# Reading a minibinder's interface with an Okeania ASCH domain protein

Target, an ASCH domain-containing protein from unclassified Okeania (possibly one domain of it): MISKSEIVRQLASNIDVEQLADNNIHIAVMQNPYLNFVLDGSKTVESRLSKTRIDPYKKAITGDFILFKQSGGPIVAIAKIVNCWYYENLDYTDILWLKAKFNSLVLGSDDYWKKKHSAKYASFFLLSAVTKIQPIVIHKSDGRAWVVL

Starting minibinder, 66 residues: VSYQEIAEILDIALKAVLKAIREIEDNPEAKESEEYKQAYEELKKIAAILIPLLQKMNKKVFKEQQ

Folding the sequences together gives this model.
Amino acid sequence: MISKSEIVRQLASNIDVEQLADNNIHIAVMQNPYLNFVLDGSKTVESRLSKTRIDPYKKAITGDFILFKQSGGPIVAIAKIVNCWYYENLDYTDILWLKAKFNSLVLGSDDYWKKKHSAKYASFFLLSAVTKIQPIVIHKSDGRAWVVL
Amino acid sequence: VSYQEIAEILDIALKAVLKAIREIEDNPEAKESEEYKQAYEELKKIAAILIPLLQKMNKKVFKEQQ
């Protein structure tokens, strides 16, 4: 079980945690190179595409926060969601259109988009400037790539 | 004319091209026609031109929102 209160307590040494009081906090599990792109500021839109309706689809709003967790590692950064876009009932031509709309900031490879060609749901989040934080180790017993706290 | 207005025009164009591609794909009799085969290939080329152009313009639109 991931403790929201423990995460917020550890965040207090890095940020003013009163900013978090009214909004959801999300954990996004990231793999490289995409985590590095978020950390260096080149990737300013986070994307999640899926065949089924799963988190984060329609679970985040502007003002919510994303904690970026290294796959197999700690939470290393936080950003605020500045805007959200949600799409459903997608076909492959919609995926091409989404790539054209977002990929300059998503920085997905051609292989990333090929692997997502049959997705039916998409979520895109415009990020504020990412703040690197002291790593937060959490005990995560499941394989979920996105957690709503 | 703003970057958003240009992006909206290019978005309409790309959506129209993609719709035409899908309509040819969904009509087996159209795919038996040499004229439709040629149109299909040209539409894919147009989409390939529009996608990177729209990516560039959308990048500018996103910068304006930050």

The site centres on a helical stretch of the target carrying Y92, T93, W97, A100, K101 and F102, flanked by loop residues D91, S104 and L105 and strand residue W85. The binder's helix 1 lies along the D91 to W97 end, while helix 3 runs past A100 and K101 toward W85. Every structure and outcome here is a computed prediction, and none has been measured in the laboratory.

Each mutant is compared with the parent, meaning the best design so far. Swaps always refer to binder residues.

## Helix 1 and the edges of the site

Q: Is E25->R + F62->Y expected to gain or lose affinity relative to the parent?

A: It is predicted to lose a great deal, and the parent stays. In the parent, E25 on helix 1 hydrogen-bonds to and rests against target Y92, while F62 on helix 3 sits among target W85, F102 and L105. The mutant cannot be placed on the target with confidence. Reversing the charge at 25 and adding a hydroxyl at 62 could each disturb a contact, and this pair cannot separate them.

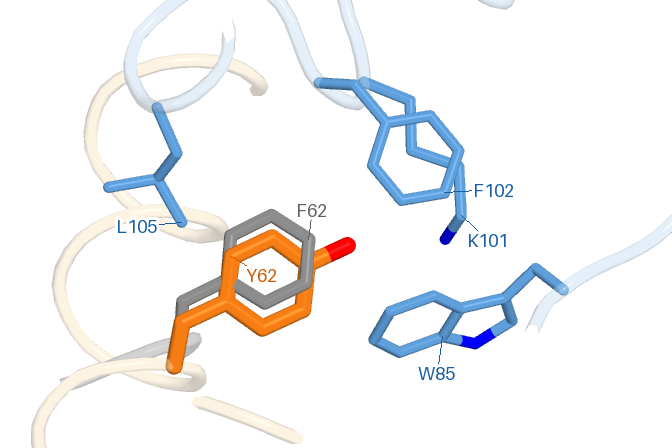
The F62->Y swap near target W85, K101, F102 and L105, with the old side chain gray, the new one orange and target residues blue. These views use one predicted model apiece and draw its polar contacts as dashes; a bond that most other predictions lack is treated as absent in the text.

Q: What is the predicted effect of L18->H + R22->Q on complex formation?

A: Complex formation is predicted to be strongly disfavoured, so neither swap is kept. On helix 1, L18 lies against target T93 and W97, and R22 touches T93 and forms a salt bridge with target D91. No reliable pose emerges for the mutant. Histidine makes a greasy contact more polar and glutamine removes a positive charge, so either could be responsible.

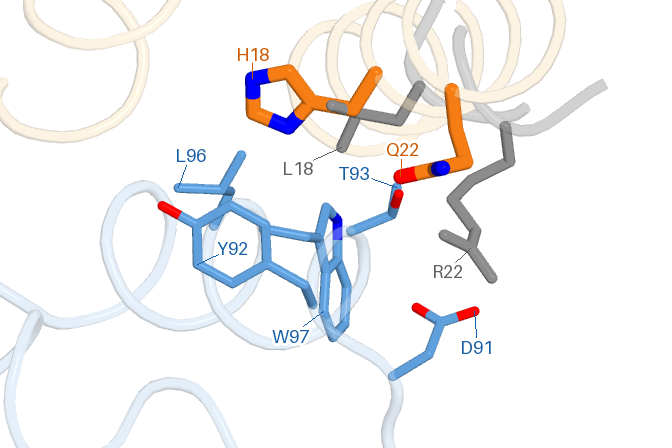
The L18->H and R22->Q swaps beside target D91, Y92, T93, L96 and W97.

Q: Is E25->L harmful or helpful?

A: Harmful, according to the prediction, and it is dropped. The mutant's placement becomes uncertain. Leucine could in principle lie against target Y92, but it cannot accept a hydrogen bond as glutamate does, and this parent may depend on that bond.

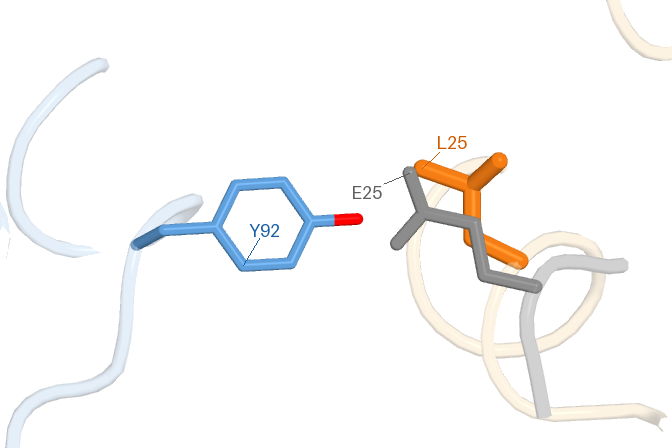
The E25->L swap beside target Y92.

Q: Does D11->G gain or lose modelled affinity?

A: Neither; predicted affinity is about the same, and the parent keeps D11. This helix 1 aspartate both touches and hydrogen-bonds to target W97. Glycine has no side chain to pack, yet it hydrogen-bonds to W97 through its backbone, which may make up for the loss.

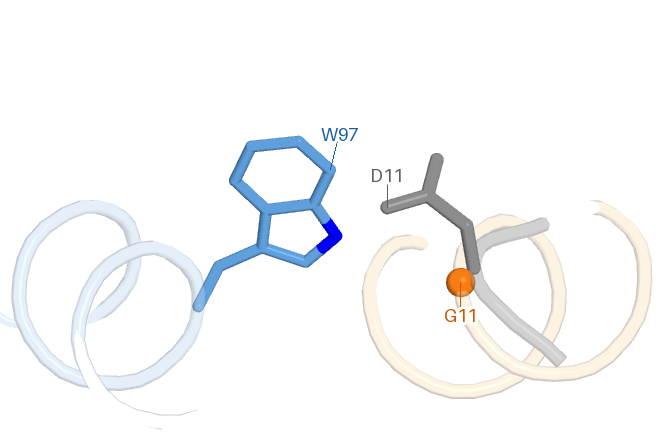
The D11->G swap beside target W97.

Q: Predict the outcome of E25->V for complex formation.

A: Complex formation is predicted to be disfavoured, and the parent stands. Again the mutant has no dependable pose. Valine, like leucine and arginine, cannot replace glutamate as an acceptor for target Y92. Its branching close to the backbone also suits a helix poorly.

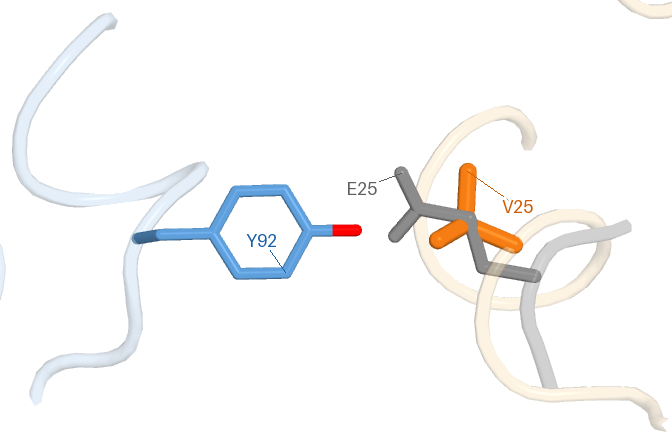
The E25->V swap beside target Y92.

## Contacts along helices 1 and 3

Q: Is L54->F + Q65->M harmful or helpful?

A: Very helpful in the prediction, and this mutant becomes the parent. Both positions are on helix 3. L54 reaches only target A100, whereas F54 spreads across W97, A100 and K101. Q65 has no consistent partner, whereas M65 settles against N83, W85 and L126 on the target's strands.

Nearby contacts shift too. Binder Q66 gains a hydrogen bond to the backbone of target L127, and binder N58 trades its bonds to the backbones of target A100 and K101 for a new one to K101. Binder E25 stops packing against target Y92. Broader nonpolar coverage probably explains the gain, though the credit cannot be divided between the swaps.

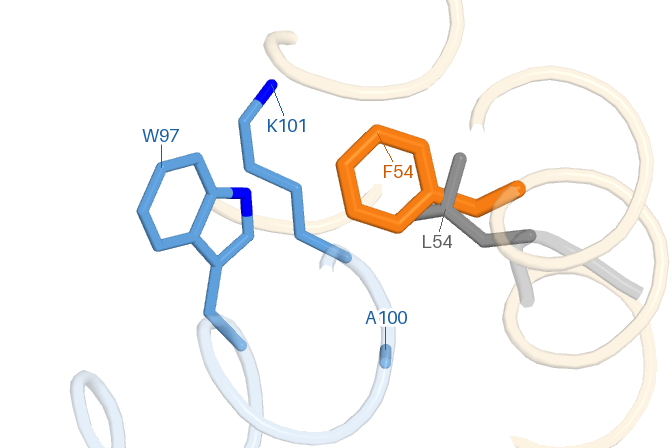
The L54->F swap beside target W97, A100 and K101.

Q: Is D11->M + L18->I expected to gain or lose affinity?

A: It is predicted to lose heavily and is set aside. In the parent, D11 hydrogen-bonds to target W97, and L18 nestles against T93, L96 and W97. The mutant has no trustworthy pose. Methionine may crowd W97, or isoleucine may have the wrong shape for leucine's place despite being equally greasy.

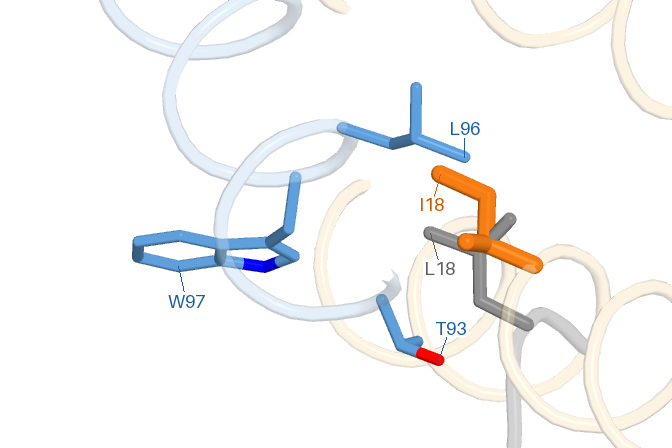
The L18->I swap beside target T93, L96 and W97.

Q: What does R22->W do to predicted complex formation?

A: Complex formation is predicted to be disfavoured, so R22 stays. Arginine lies along target D91, Y92 and T93 and pairs with the charge of D91. Tryptophan keeps the Y92 and T93 contacts but loses D91 altogether. A flexible, charged side chain seems to suit this polar edge better than a rigid ring.

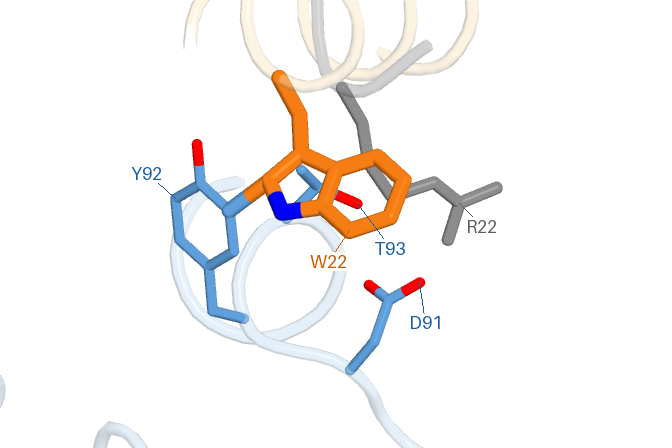
The R22->W swap beside target D91, Y92 and T93.

Q: Is D11->Q + Q66->R harmful or helpful?

A: Very harmful, the prediction says, and the parent is unchanged. D11 bonds to target W97. Q66, on the binder's tail, touches target L126 and hydrogen-bonds to T44 and the backbone of L127. The mutant cannot be positioned reliably. Longer side chains may be hard to fit at either spot, but the blame cannot be assigned.

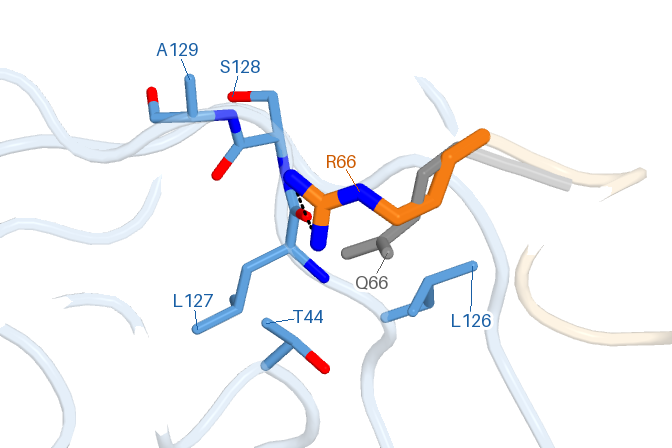
The Q66->R swap near target T44, L126, L127, S128 and A129.

Q: Does Q55->G gain or lose modelled affinity?

A: It gains predicted affinity and becomes the parent. Q55 on helix 3 presses against target A100, while G55 only grazes A100 and S104. The hydrogen bond from binder N58 to target K101 also disappears. The contacts do not explain the gain, though removing bulk may let the helix sit more comfortably.

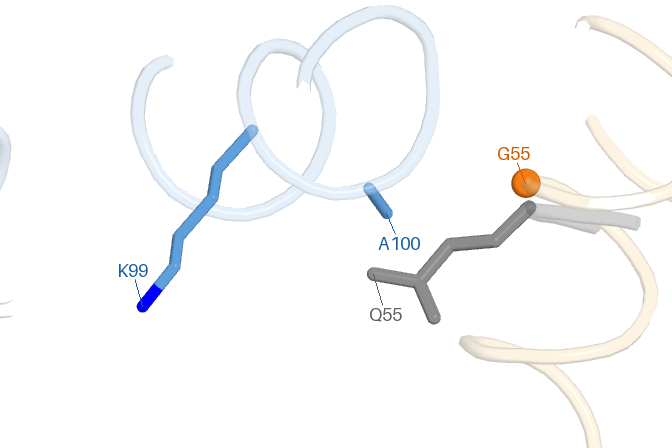
The Q55->G swap beside target K99 and A100.

Q: Predict the outcome of N58->F for complex formation.

A: Complex formation is predicted to be strongly disfavoured, and N58 is retained. Both side chains lie against target K101 from helix 3, so the contacts alone do not account for the drop. A large ring may fit badly here, and it lacks asparagine's ability to hydrogen-bond.

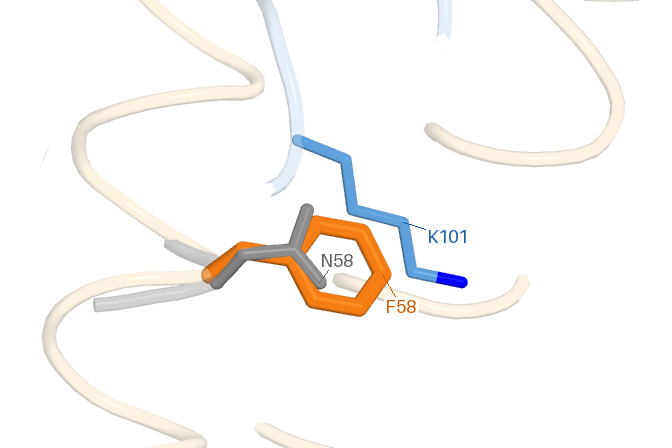
The N58->F swap beside target K101.

## Around target W97

Q: On the present parent, is D11->G harmful or helpful?

A: Very helpful, according to the prediction, and the mutant becomes the parent. By now D11 only brushes target W97. Glycine supplies a backbone hydrogen bond to W97, and binder N58 regains its bond to target K101. The same swap is neutral in the starting design, where aspartate has a bond of its own to give up. Here there seems to be little to lose, which shows how a swap's value can depend on its background.

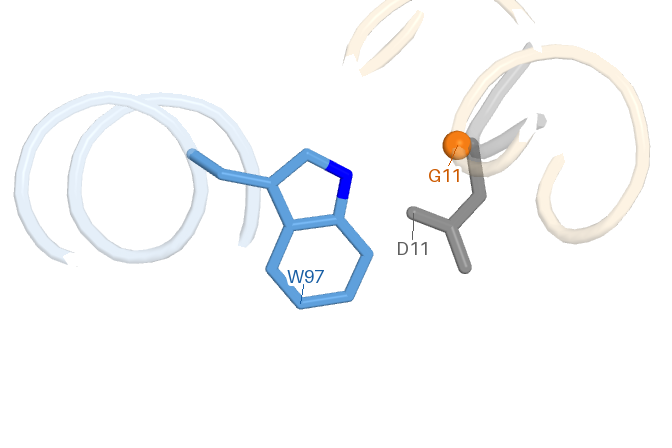
The D11->G swap beside target W97.

Q: Is L14->D expected to gain or lose affinity?

A: It is predicted to lose a great deal and is discarded. L14 on helix 1 rests on target W97, and the mutant has no convincing pose. Aspartate probably costs twice, by removing a nonpolar contact and by putting a charge where water has limited access.

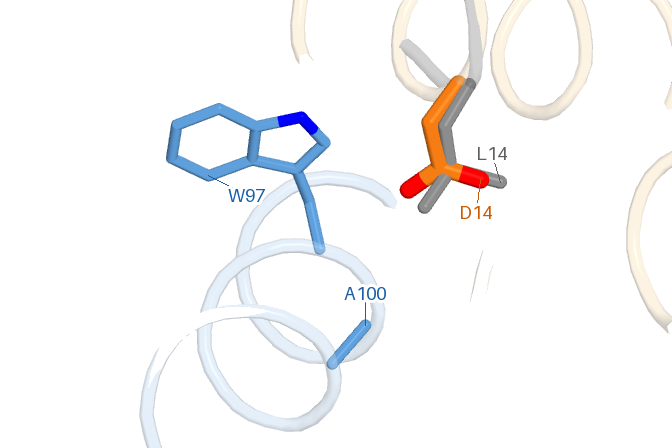
The L14->D swap near target W97 and A100, with the mutant overlaid on the parent's pose.

Q: What is the predicted effect of L18->F + K63->F on complex formation?

A: Complex formation is predicted to be strongly disfavoured, so the parent stays. L18 fits against target T93, L96 and W97, while K63 on helix 3 scarcely reaches target L105. The mutant's placement is uncertain. Crowding at 18 is plausible, since every mutant replacing L18 fares badly, but each also carries a second swap.

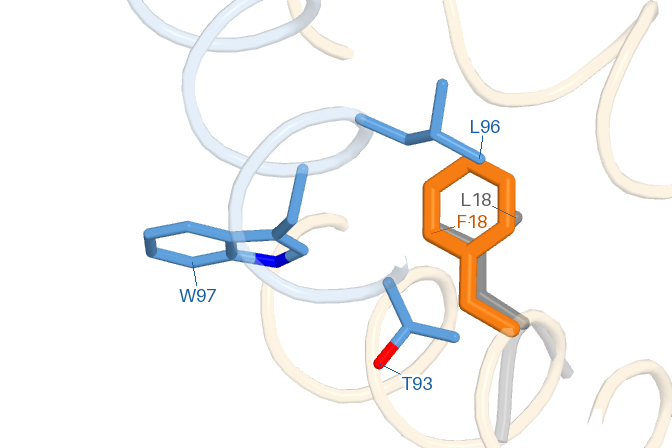
The L18->F swap near target T93, L96 and W97, with the mutant overlaid on the parent's pose.

Q: Is L14->F harmful or helpful?

A: Neither, as far as the prediction shows, and L14 stays. Phenylalanine keeps the contact with target W97 and extends to A100. Binder R22 also recovers its salt bridge with target D91, without net benefit. Taken with the aspartate result, this suggests that position 14 needs a nonpolar side chain but allows some freedom in size.

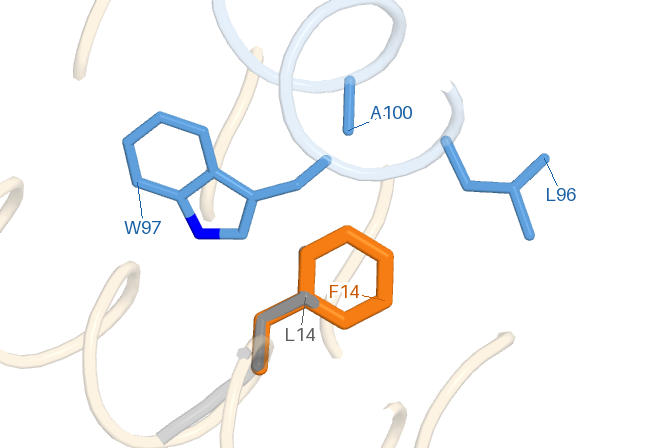
The L14->F swap beside target L96, W97 and A100.

## Helix 3, from target A100 to W85

Q: Does F54->I gain or lose modelled affinity?

A: It loses a great deal of predicted affinity, so F54 stays. The ring covers target W97, A100 and K101, whereas isoleucine misses W97 and only skims the other two. Binder N58 loses its bond to K101, and contacts from binder R22 and E25 to target Y92 return without making up the difference. This single swap supports the idea that position 54 needs the ring's reach as well as its nonpolar character.

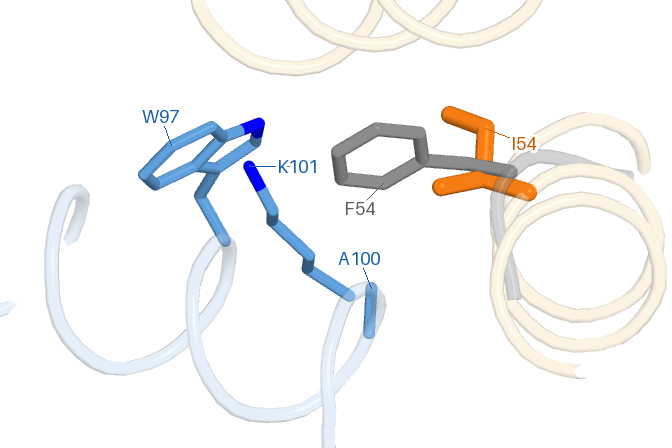
The F54->I swap beside target W97, A100 and K101.

Q: Predict the outcome of F62->Y for complex formation.

A: It is predicted to leave complex formation about unchanged, and F62 is kept. Phenylalanine sits among target W85, K101, F102 and L105. Tyrosine keeps W85, F102 and L105, reaches L126, and exchanges packing on K101 for a hydrogen bond to its backbone. That bond may simply repay the cost of taking a hydroxyl out of water. The result casts suspicion on E25->R in the earlier pair, although the parent differs.

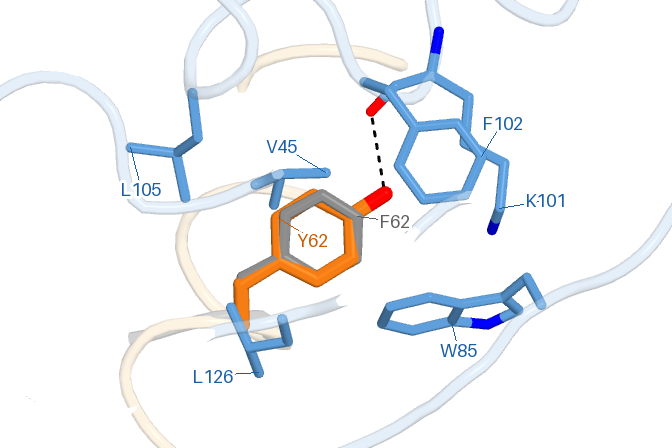
The F62->Y swap among target V45, W85, K101, F102, L105 and L126.

Q: Is K59->I harmful or helpful?

A: Neither in the prediction, so the parent keeps K59. Lysine lies along target loop residues S104 and L105, and isoleucine touches only S104. Neither the positive charge nor the L105 contact appears to matter much at this position.

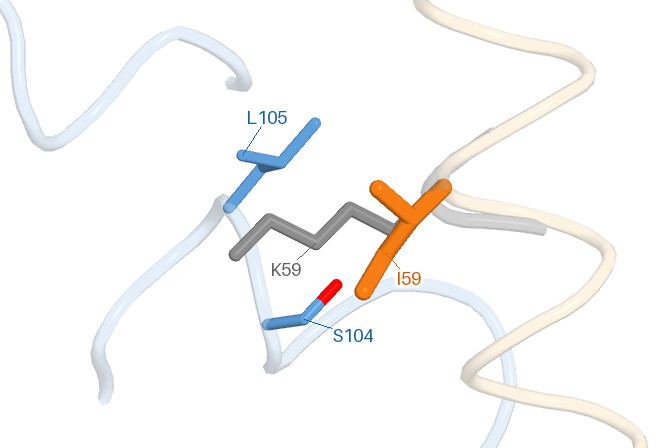
The K59->I swap beside target S104 and L105.

Q: Is G55->A expected to gain or lose affinity?

A: Neither; predicted affinity is roughly conserved, and G55 stays. Both residues make only glancing contact with target A100 and S104. The earlier gain at this position therefore probably comes from shedding glutamine's bulk, with no special need for glycine.

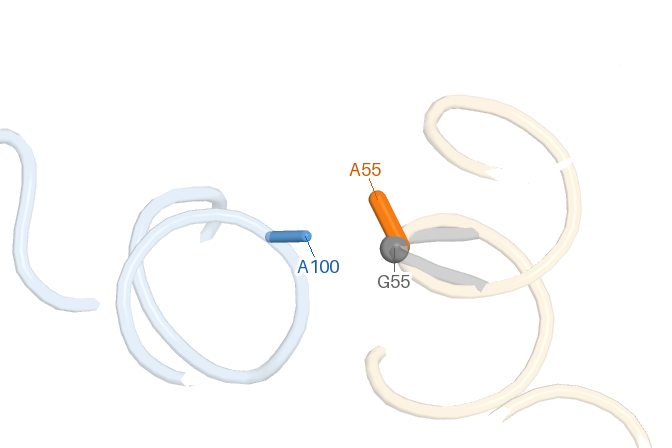
The G55->A swap beside target A100.

## The whole interface

The best design carries D11->G + L54->F + Q55->G + Q65->M. It is predicted to bind far better than the starting design, and its interface is modelled with confidence.

Final sequence: VSYQEIAEILGIALKAVLKAIREIEDNPEAKESEEYKQAYEELKKIAAILIPLFGKMNKKVFKEMQ

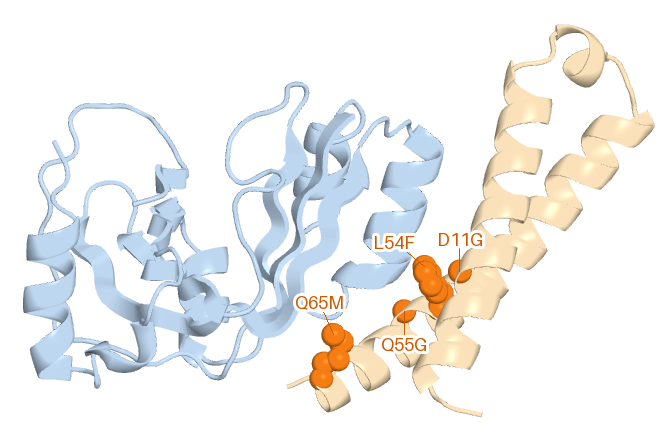
The final complex, with the target pale blue, the binder pale orange and the side chains that differ from the start as orange spheres.

The predictions favour a binder that surrounds target W97. On helix 1, that means glycine at 11 for its backbone hydrogen bond, leucine or phenylalanine at 14, and the stem of K15 alongside. Leucine is the safest choice at 18, against target T93, L96 and W97, though it is never changed alone. Arginine is preferred to tryptophan at 22, even though its salt bridge is absent from the final model. Glutamate at 25 seems to matter in the starting design but makes no steady contact in the final one.

On helix 3, the predictions favour phenylalanine at 54, spanning target W97, A100 and K101, with I51 also on A100. They favour a small residue at 55, asparagine at 58 to bond with target K101, and either phenylalanine or tyrosine at 62 among target W85, F102 and L105. Position 59 accepts lysine or isoleucine. M65 and Q66 extend the interface onto the target's strands, although neither is tested alone.

The clearest predicted penalties come from a negative charge at 14, a bulky ring at 58, and trading the ring at 54 for isoleucine. Longer side chains at 11 and replacements for L18 also call for caution, on the weaker evidence of paired swaps.